Variants of a minibinder against a bacterial SnoaL-like polyketide cyclase protein

The target was a bacterial protein with a SnoaL-like polyketide cyclase domain.

Target sequence: MSDQNRLEQNKQFVRKFFAAMDAKRFDEMEALLHPEHLFHLPMAREPLNVKTHMEVNKHIQKSLPIVKRVFEDQIAEGDKVVSRGRLSFQHIGEFNGAAPTNKVIEVSFIHIMRIKDGLNAEEWDEVNFLPLMKALGAVPESAGINWH

Starting binder sequence: SKEFFKALDEIEEHLYEGDKDRDNPDRLIFIFFVEDVVRFFREVGADEEDAELFYNIVKRRYEVSKDKKFQKKALELVEKLLEVVKAM

Predicted starting complex, target first:
Amino acid sequence: MSDQNRLEQNKQFVRKFFAAMDAKRFDEMEALLHPEHLFHLPMAREPLNVKTHMEVNKHIQKSLPIVKRVFEDQIAEGDKVVSRGRLSFQHIGEFNGAAPTNKVIEVSFIHIMRIKDGLNAEEWDEVNFLPLMKALGAVPESAGINWH
Amino acid sequence: SKEFFKALDEIEEHLYEGDKDRDNPDRLIFIFFVEDVVRFFREVGADEEDAELFYNIVKRRYEVSKDKKFQKKALELVEKLLEVVKAM
Repeated sequence: MSDQNRLEQNKQFVRKFFAAMDAKRFDEMEALLHPEHLFHLPMAREPLNVKTHMEVNKHIQKSLPIVKRVFEDQIAEGDKVVSRGRLSFQHIGEFNGAAPTNKVIEVSFIHIMRIKDGLNAEEWDEVNFLPLMKALGAVPESAGINWH
Repeated sequence: SKEFFKALDEIEEHLYEGDKDRDNPDRLIFIFFVEDVVRFFREVGADEEDAELFYNIVKRRYEVSKDKKFQKKALELVEKLLEVVKAM
């Protein structure tokens, strides 16, 4: 009972964190990060700390603000929550050389958060960026591998 | 081909020359973008159209960026990748 309540509170904490991020309430977002927070990205050689995570998010959201997030599933165990779903950006500013297209781009994600002392201590993120790459003209519209 | 993967390696080596990328979020975002493209090309390959699109994005980035030295070298290396792909 109390362990199940804690796991549900952890799932709700993840939603609270993303709500702050998606609404660009950056002071609230930063306050939810553990001081020793580490954010792991597959394309990053080192995990991002609090400062870098916040600055990168602020910078990206100027050109590609998040306009929608849908949680399709959440699984909590121990101090970790796995979230699976979709999120959408609107391309309203210059991003990596691409002029704004005003397109809304939806991507799928799988995200893991480790929670410590009621704060976001660590994240691992896997995002399918292919639709964004197509929308930015970084790969052809026909891109994508049919494995079968 | 070996030349294709070597060209990708050279691009990645440039991205991490120096320790200033953490203090410049604009450069970091570019590094993340290039790593996504390079990872994609390693996994599925790249034809001439793929490489030309990548080159054009990096060229536009160089044209608008204040980070000229870093971006010019990146553009030179991505141009080399395009030439390698054209020769395949």

All structures, and every judgement of whether a mutation helped, hurt or preserved binding, were computed rather than measured.

The first variant carried L28E in helix 2 of the binder, where the leucine had rested against the target's V56. Due to L28E, the predicted interaction was undermined, and the starting design remained the running best. No reliable bound arrangement emerged. Probably a charged carboxylate made a poor neighbor for the nonpolar valine.

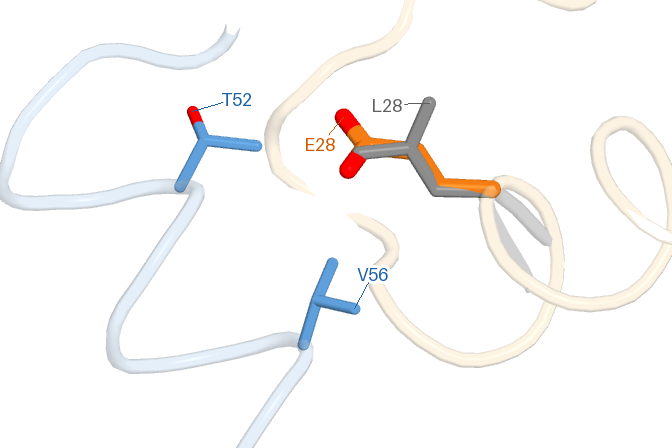
L28E beside target T52 and V56, with the old side chain in gray, the new one in orange and target residues in blue. Each close-up shows one of several predicted models, with close polar atoms joined by dashes; some don't hold up in repeat predictions, and the text doesn't count them.

F32L shrank a helix 2 side chain that had lain against the target's L41, M43, A44 and L48. On this prediction, the mutation made binding essentially no different, and it was not kept. Leucine reached the same residues except L48, while elsewhere binder R22 gained a hydrogen bond to the backbone of target E46 and binder R61 a salt bridge with target E94. A smaller hydrophobic residue apparently covered enough of this patch.

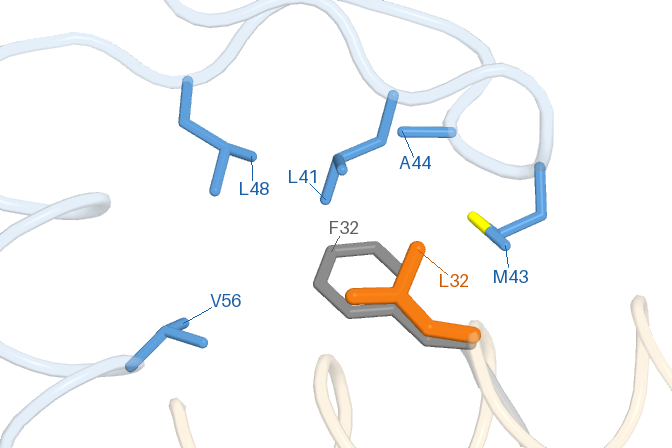
F32L with target L41, M43, A44, L48 and V56.

I29L moved the branch point of a helix 2 residue that had touched the target's V56, H59, I60 and F95. In terms of predicted binding, I29L left the binder on par with the running best, so isoleucine stayed. Leucine kept those partners apart from F95, and binder L28 lost touch with target V56. Similar size and hydrophobicity likely explained the tolerance.

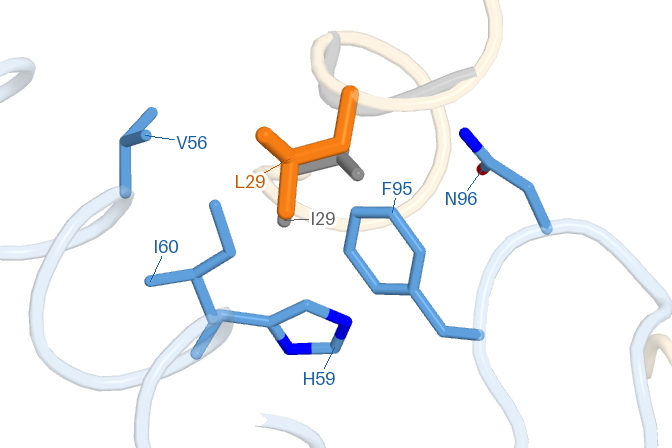
I29L with target V56, H59, I60, F95 and N96.

L28Q put a neutral amide in place of the leucine next to target V56. The variant's computed affinity was lower than that of the running best, and it was dropped. It could not be placed on the target with confidence. Since glutamate had also fared poorly, the likely problem was the loss of a nonpolar side chain, whether or not a charge came with it.

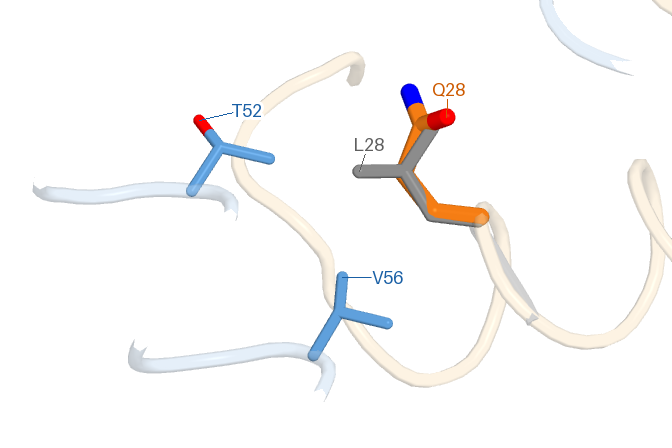
L28Q beside target T52 and V56.

V44M lengthened a helix 2 residue that had made no consistent contact with the target. The modelled interaction was essentially undisturbed, and valine was retained. Methionine found no lasting partner either, which probably explained the indifference, although contacts from binder L28 to target V56 and from binder E49 to target P140 lapsed.

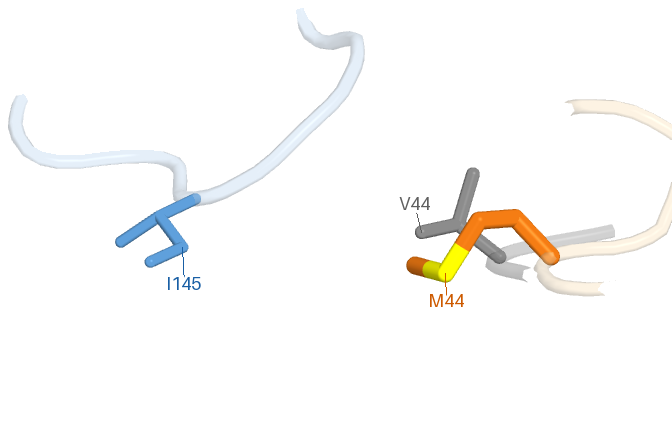
V44M with target I145.

P25L and F30H were made together in helix 2. The proline had sat against target E55 and H59, and the phenylalanine had only grazed target N96. On this prediction, the pair made binding much weaker, and neither was kept. No trustworthy complex was obtained. Removing proline may have disturbed the start of the helix, or histidine may have packed poorly, but their effects could not be separated.

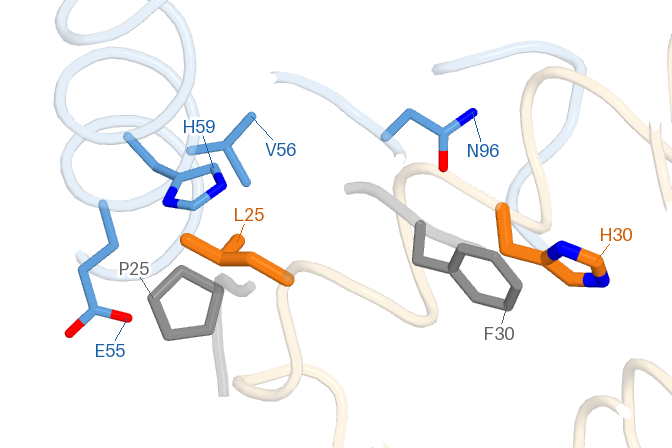
P25L and F30H with target E55, V56, H59 and N96.

R39P replaced a helix 2 arginine that had just brushed target P42. In terms of predicted binding, it made the binder far inferior to the running best and was discarded. The variant had no well-defined position on the target. Proline lacks the backbone NH needed for helical hydrogen bonding, so it probably distorted the helix that carried most of the interface.

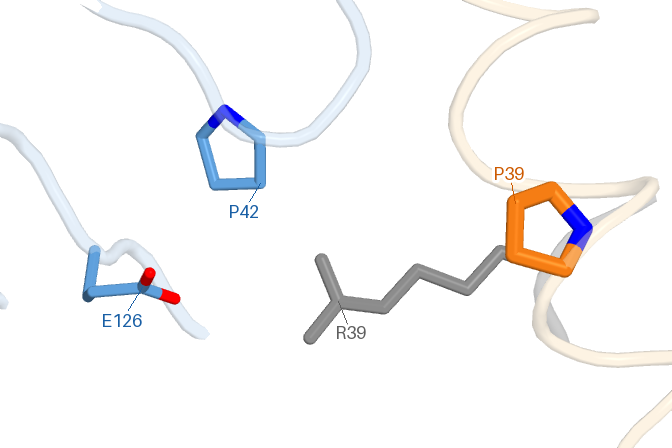
R39P, laid onto the earlier design's pose, with target P42 and E126.

F33W enlarged a helix 2 ring that had contacted target N96, M133 and A138. Seemingly, the variant's computed affinity was about the same as that of the running best, and phenylalanine stayed. Tryptophan met N96 and A138 but not M133, and binder D36 came away from target M43. The larger ring appeared to be accommodated without adding useful packing.

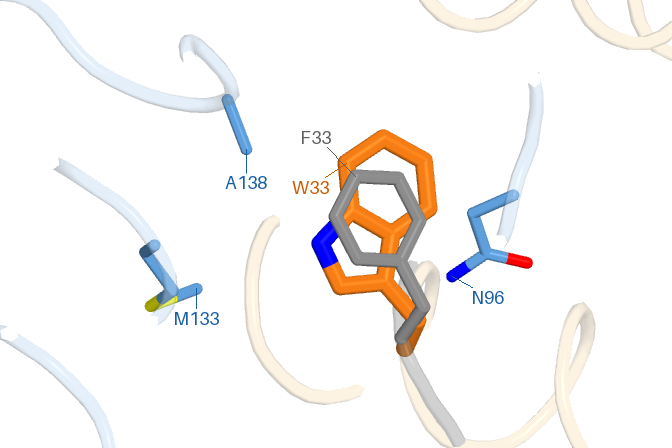
F33W with target N96, M133 and A138.

I57F introduced a ring into helix 3, where isoleucine had touched target G137 and A138. Due to I57F, the predicted interaction was greatly reinforced, and this variant became the running best. Phenylalanine reached target N96, L136 and A138, plausibly because its broad face spanned the space between two stretches of the target. Binder D19 and R22 also gained hydrogen bonds to the backbone of target R45 and E46, respectively, while binder D26 lost target H59 and binder F33 lost target N96.

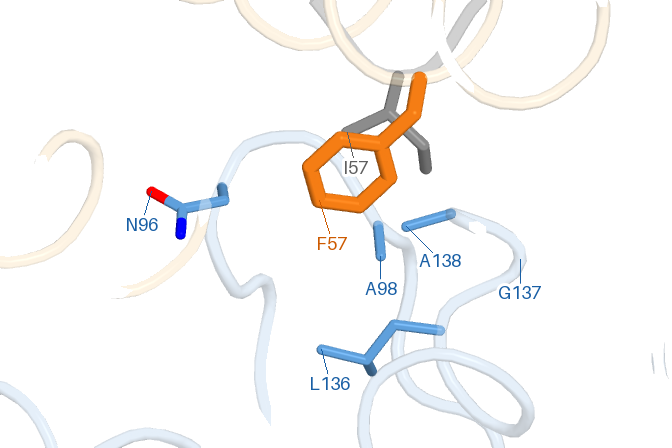
I57F with target N96, A98, L136, G137 and A138.

With F57 in place, L28R exchanged the leucine against target V56 for a long, positively charged residue. On this prediction, binding became much weaker, and the mutation was rejected. The binder's placement was again uncertain. Both charges and a neutral amide had now done poorly here, suggesting that the position needed a hydrophobic side chain.

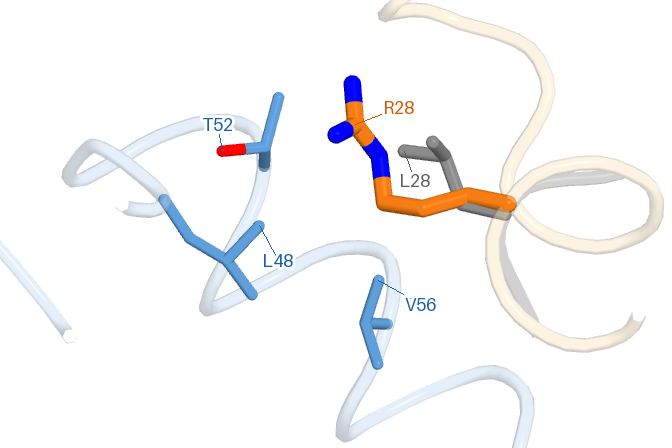
L28R with target L48, T52 and V56.

L28F was paired with R61K in helix 3. The leucine had contacted target V56, and the arginine target N96. In terms of modelled binding, the pair made the binder far inferior to the running best, and neither was carried forward. Yet F28 touched target L41, A44, L48 and V56, and K61 touched target N96 and G97. Some contacts elsewhere disappeared, including a hydrogen bond from binder R22 to the backbone of target P47. The new ring may have crowded the patch used by binder F32, but the contacts did not clearly explain the drop, and neither mutation was tested alone.

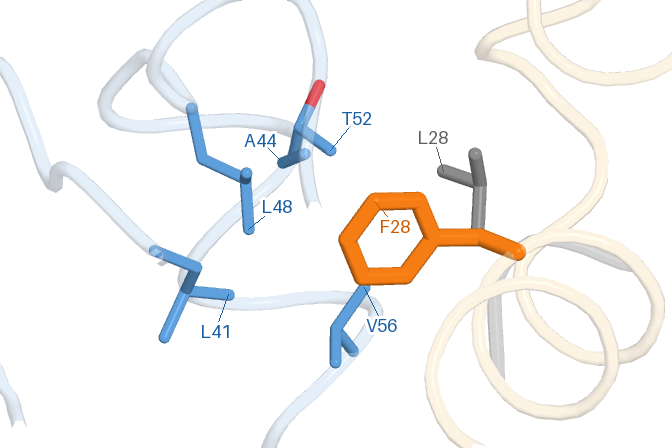
L28F with target L41, A44, L48, T52 and V56.

D19E extended a helix 1 aspartate that had leaned on target R45 and hydrogen-bonded to its backbone. The variant's expected affinity was lower than that of the running best, so aspartate stayed. Glutamate preserved both interactions and added target A44, while binder R22 stopped packing against target E46. The extra methylene may have shifted the fit along this loop, though the contacts gave no clear reason.

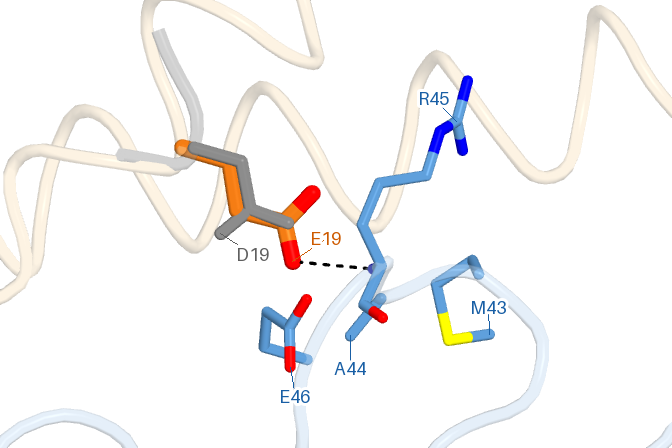
D19E with target M43, A44, R45 and E46.

E35L removed a charge from helix 2, where glutamate had lain against target M43. Due to E35L, the computed interaction was reinforced, and L35 joined F57 in the running best. Leucine contacted the same methionine and was probably a better match for its nonpolar side chain. Hydrogen bonds also formed from binder Y16 to the backbone of target M43 and from binder D26 to target H59, while binder D19 let go of target R45.

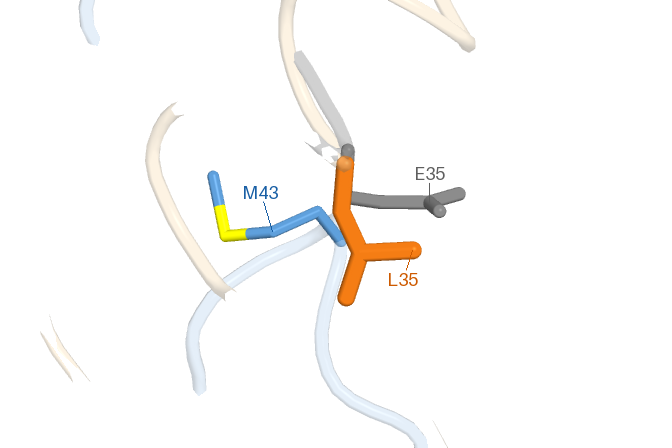
E35L beside target M43.

D50L and R60W were combined in helix 3. The aspartate had touched target P140, and the arginine had skimmed target G97, L136 and G137. On this prediction, the pair made binding much weaker, and both were dropped. L50 met target V139 and P140, and W60 met target G97 and A98, but binder F40, F41 and E49 lost target L130, V139 and P140, respectively. The new side chains may have displaced existing packing, though neither could be blamed individually.

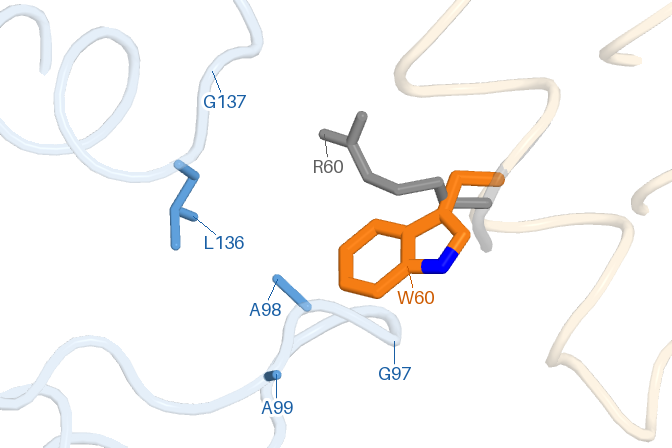
R60W with target G97, A98, A99, L136 and G137.

F33Y added a hydroxyl to the helix 2 ring that by then sat among target L132, M133, L136 and A138. In terms of predicted binding, it made the binder inferior to the running best and was not kept. Tyrosine had the same neighbors, but the backbone of binder F30 lost its hydrogen bond to target N96. Burying a hydroxyl in this nonpolar pocket was the likely cost.

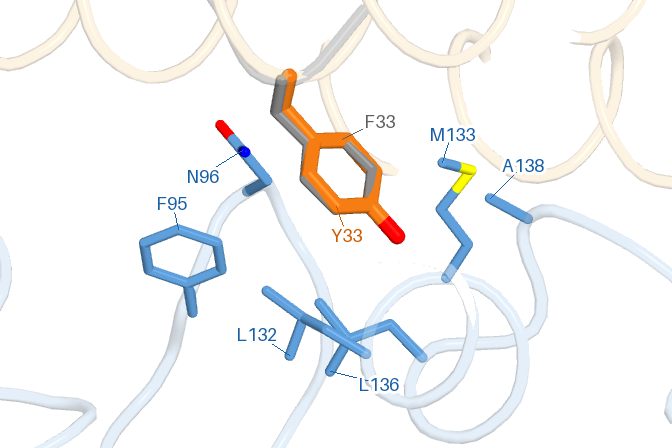
F33Y with target F95, N96, L132, M133, L136 and A138.

R39Q shortened and neutralized the helix 2 arginine, which now rested on target P42. Seemingly, the variant's modelled affinity was about that of the running best, and arginine was retained. Glutamine made no persistent contact with the target. The P42 contact therefore seemed dispensable, supporting the idea that proline had acted through the backbone.

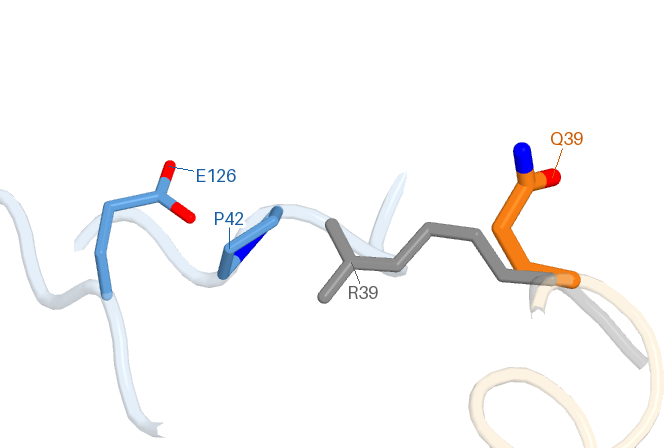
R39Q with target P42 and E126.

F30T replaced a helix 2 phenylalanine that had packed against target N96 and hydrogen-bonded to it through its own backbone. Due to F30T, the predicted interaction was undermined, and the running best stood. Threonine made a hydrogen bond to N96 but lacked the packing. The missing ring, or threonine's low preference for helices, may have been responsible.

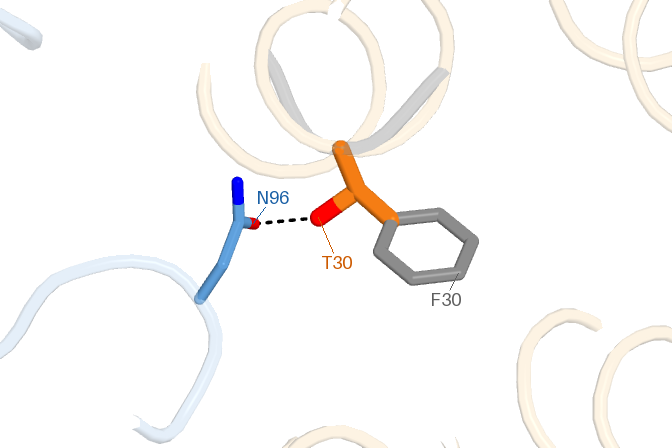
F30T beside target N96.

E49Q and L53S came together in helix 3, where the glutamate had touched target P140 and the leucine both V139 and P140. On this prediction, the pair made binding stronger, and both entered the running best. Q49 stayed against P140 and added a hydrogen bond to target S142, while S53 touched only V139. The new bond or the reduced bulk may have suited this loop, but neither mutation was isolated.

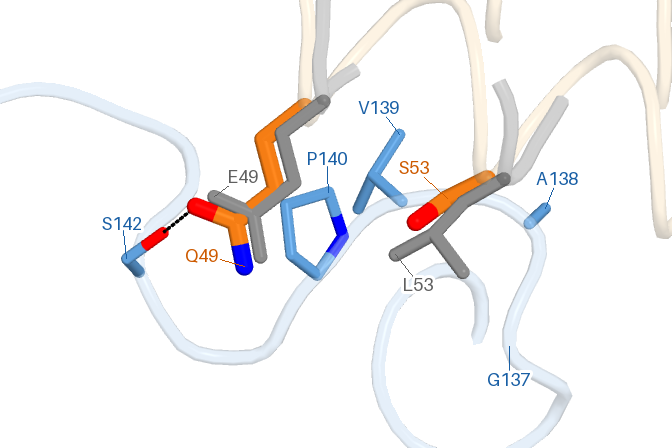
E49Q and L53S with target G137, A138, V139, P140 and S142.

The best design overall carried E35L, E49Q, L53S and I57F. Its predicted binding ranked far above that of the start, and its interface was modelled with confidence.

Final binder sequence: SKEFFKALDEIEEHLYEGDKDRDNPDRLIFIFFVLDVVRFFREVGADEQDAESFYNFVKRRYEVSKDKKFQKKALELVEKLLEVVKAM

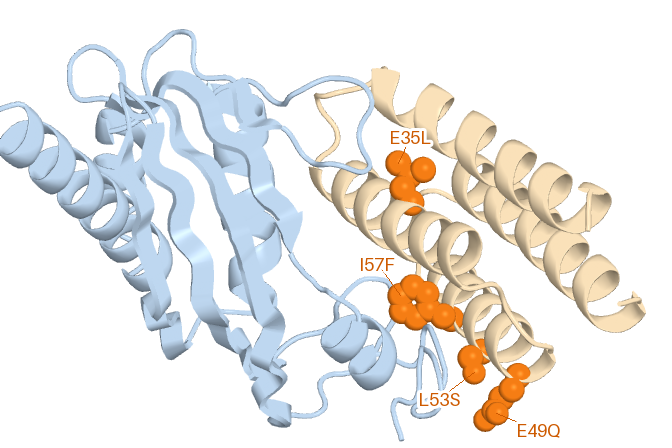
The final complex, with the target in pale blue, the binder in pale orange and the side chains that differ from the start as orange spheres.

The predictions favored a largely hydrophobic face on binder helix 2, with leucine at 28 against target V56, isoleucine or leucine at 29 against target H59 and I60, phenylalanine or leucine at 32 against target L41, M43 and A44, and leucine at 35 against target M43. They preferred phenylalanine to threonine at 30, beside target N96, and to tyrosine at 33, among target L132, M133, L136 and A138. In helix 3, phenylalanine at 57 gave the largest predicted gain, and the polar pair Q49 and S53 was favored along the target loop from V139 to S142. Polar contacts bordered this core in the final model, including salt bridges from binder E13 and D23 to target R45 and K51 and hydrogen bonds from binder Y16, R22 and D26, although none of these positions was varied.

Binder positions 39 and 44 tolerated glutamine and methionine, respectively. The predictions disfavored polar or charged residues at 28, proline at 39 and a longer acid at 19. They also gave no general reward for hydrophobic bulk, since the paired mutations that included L28F or R60W added local contacts and still ranked far lower.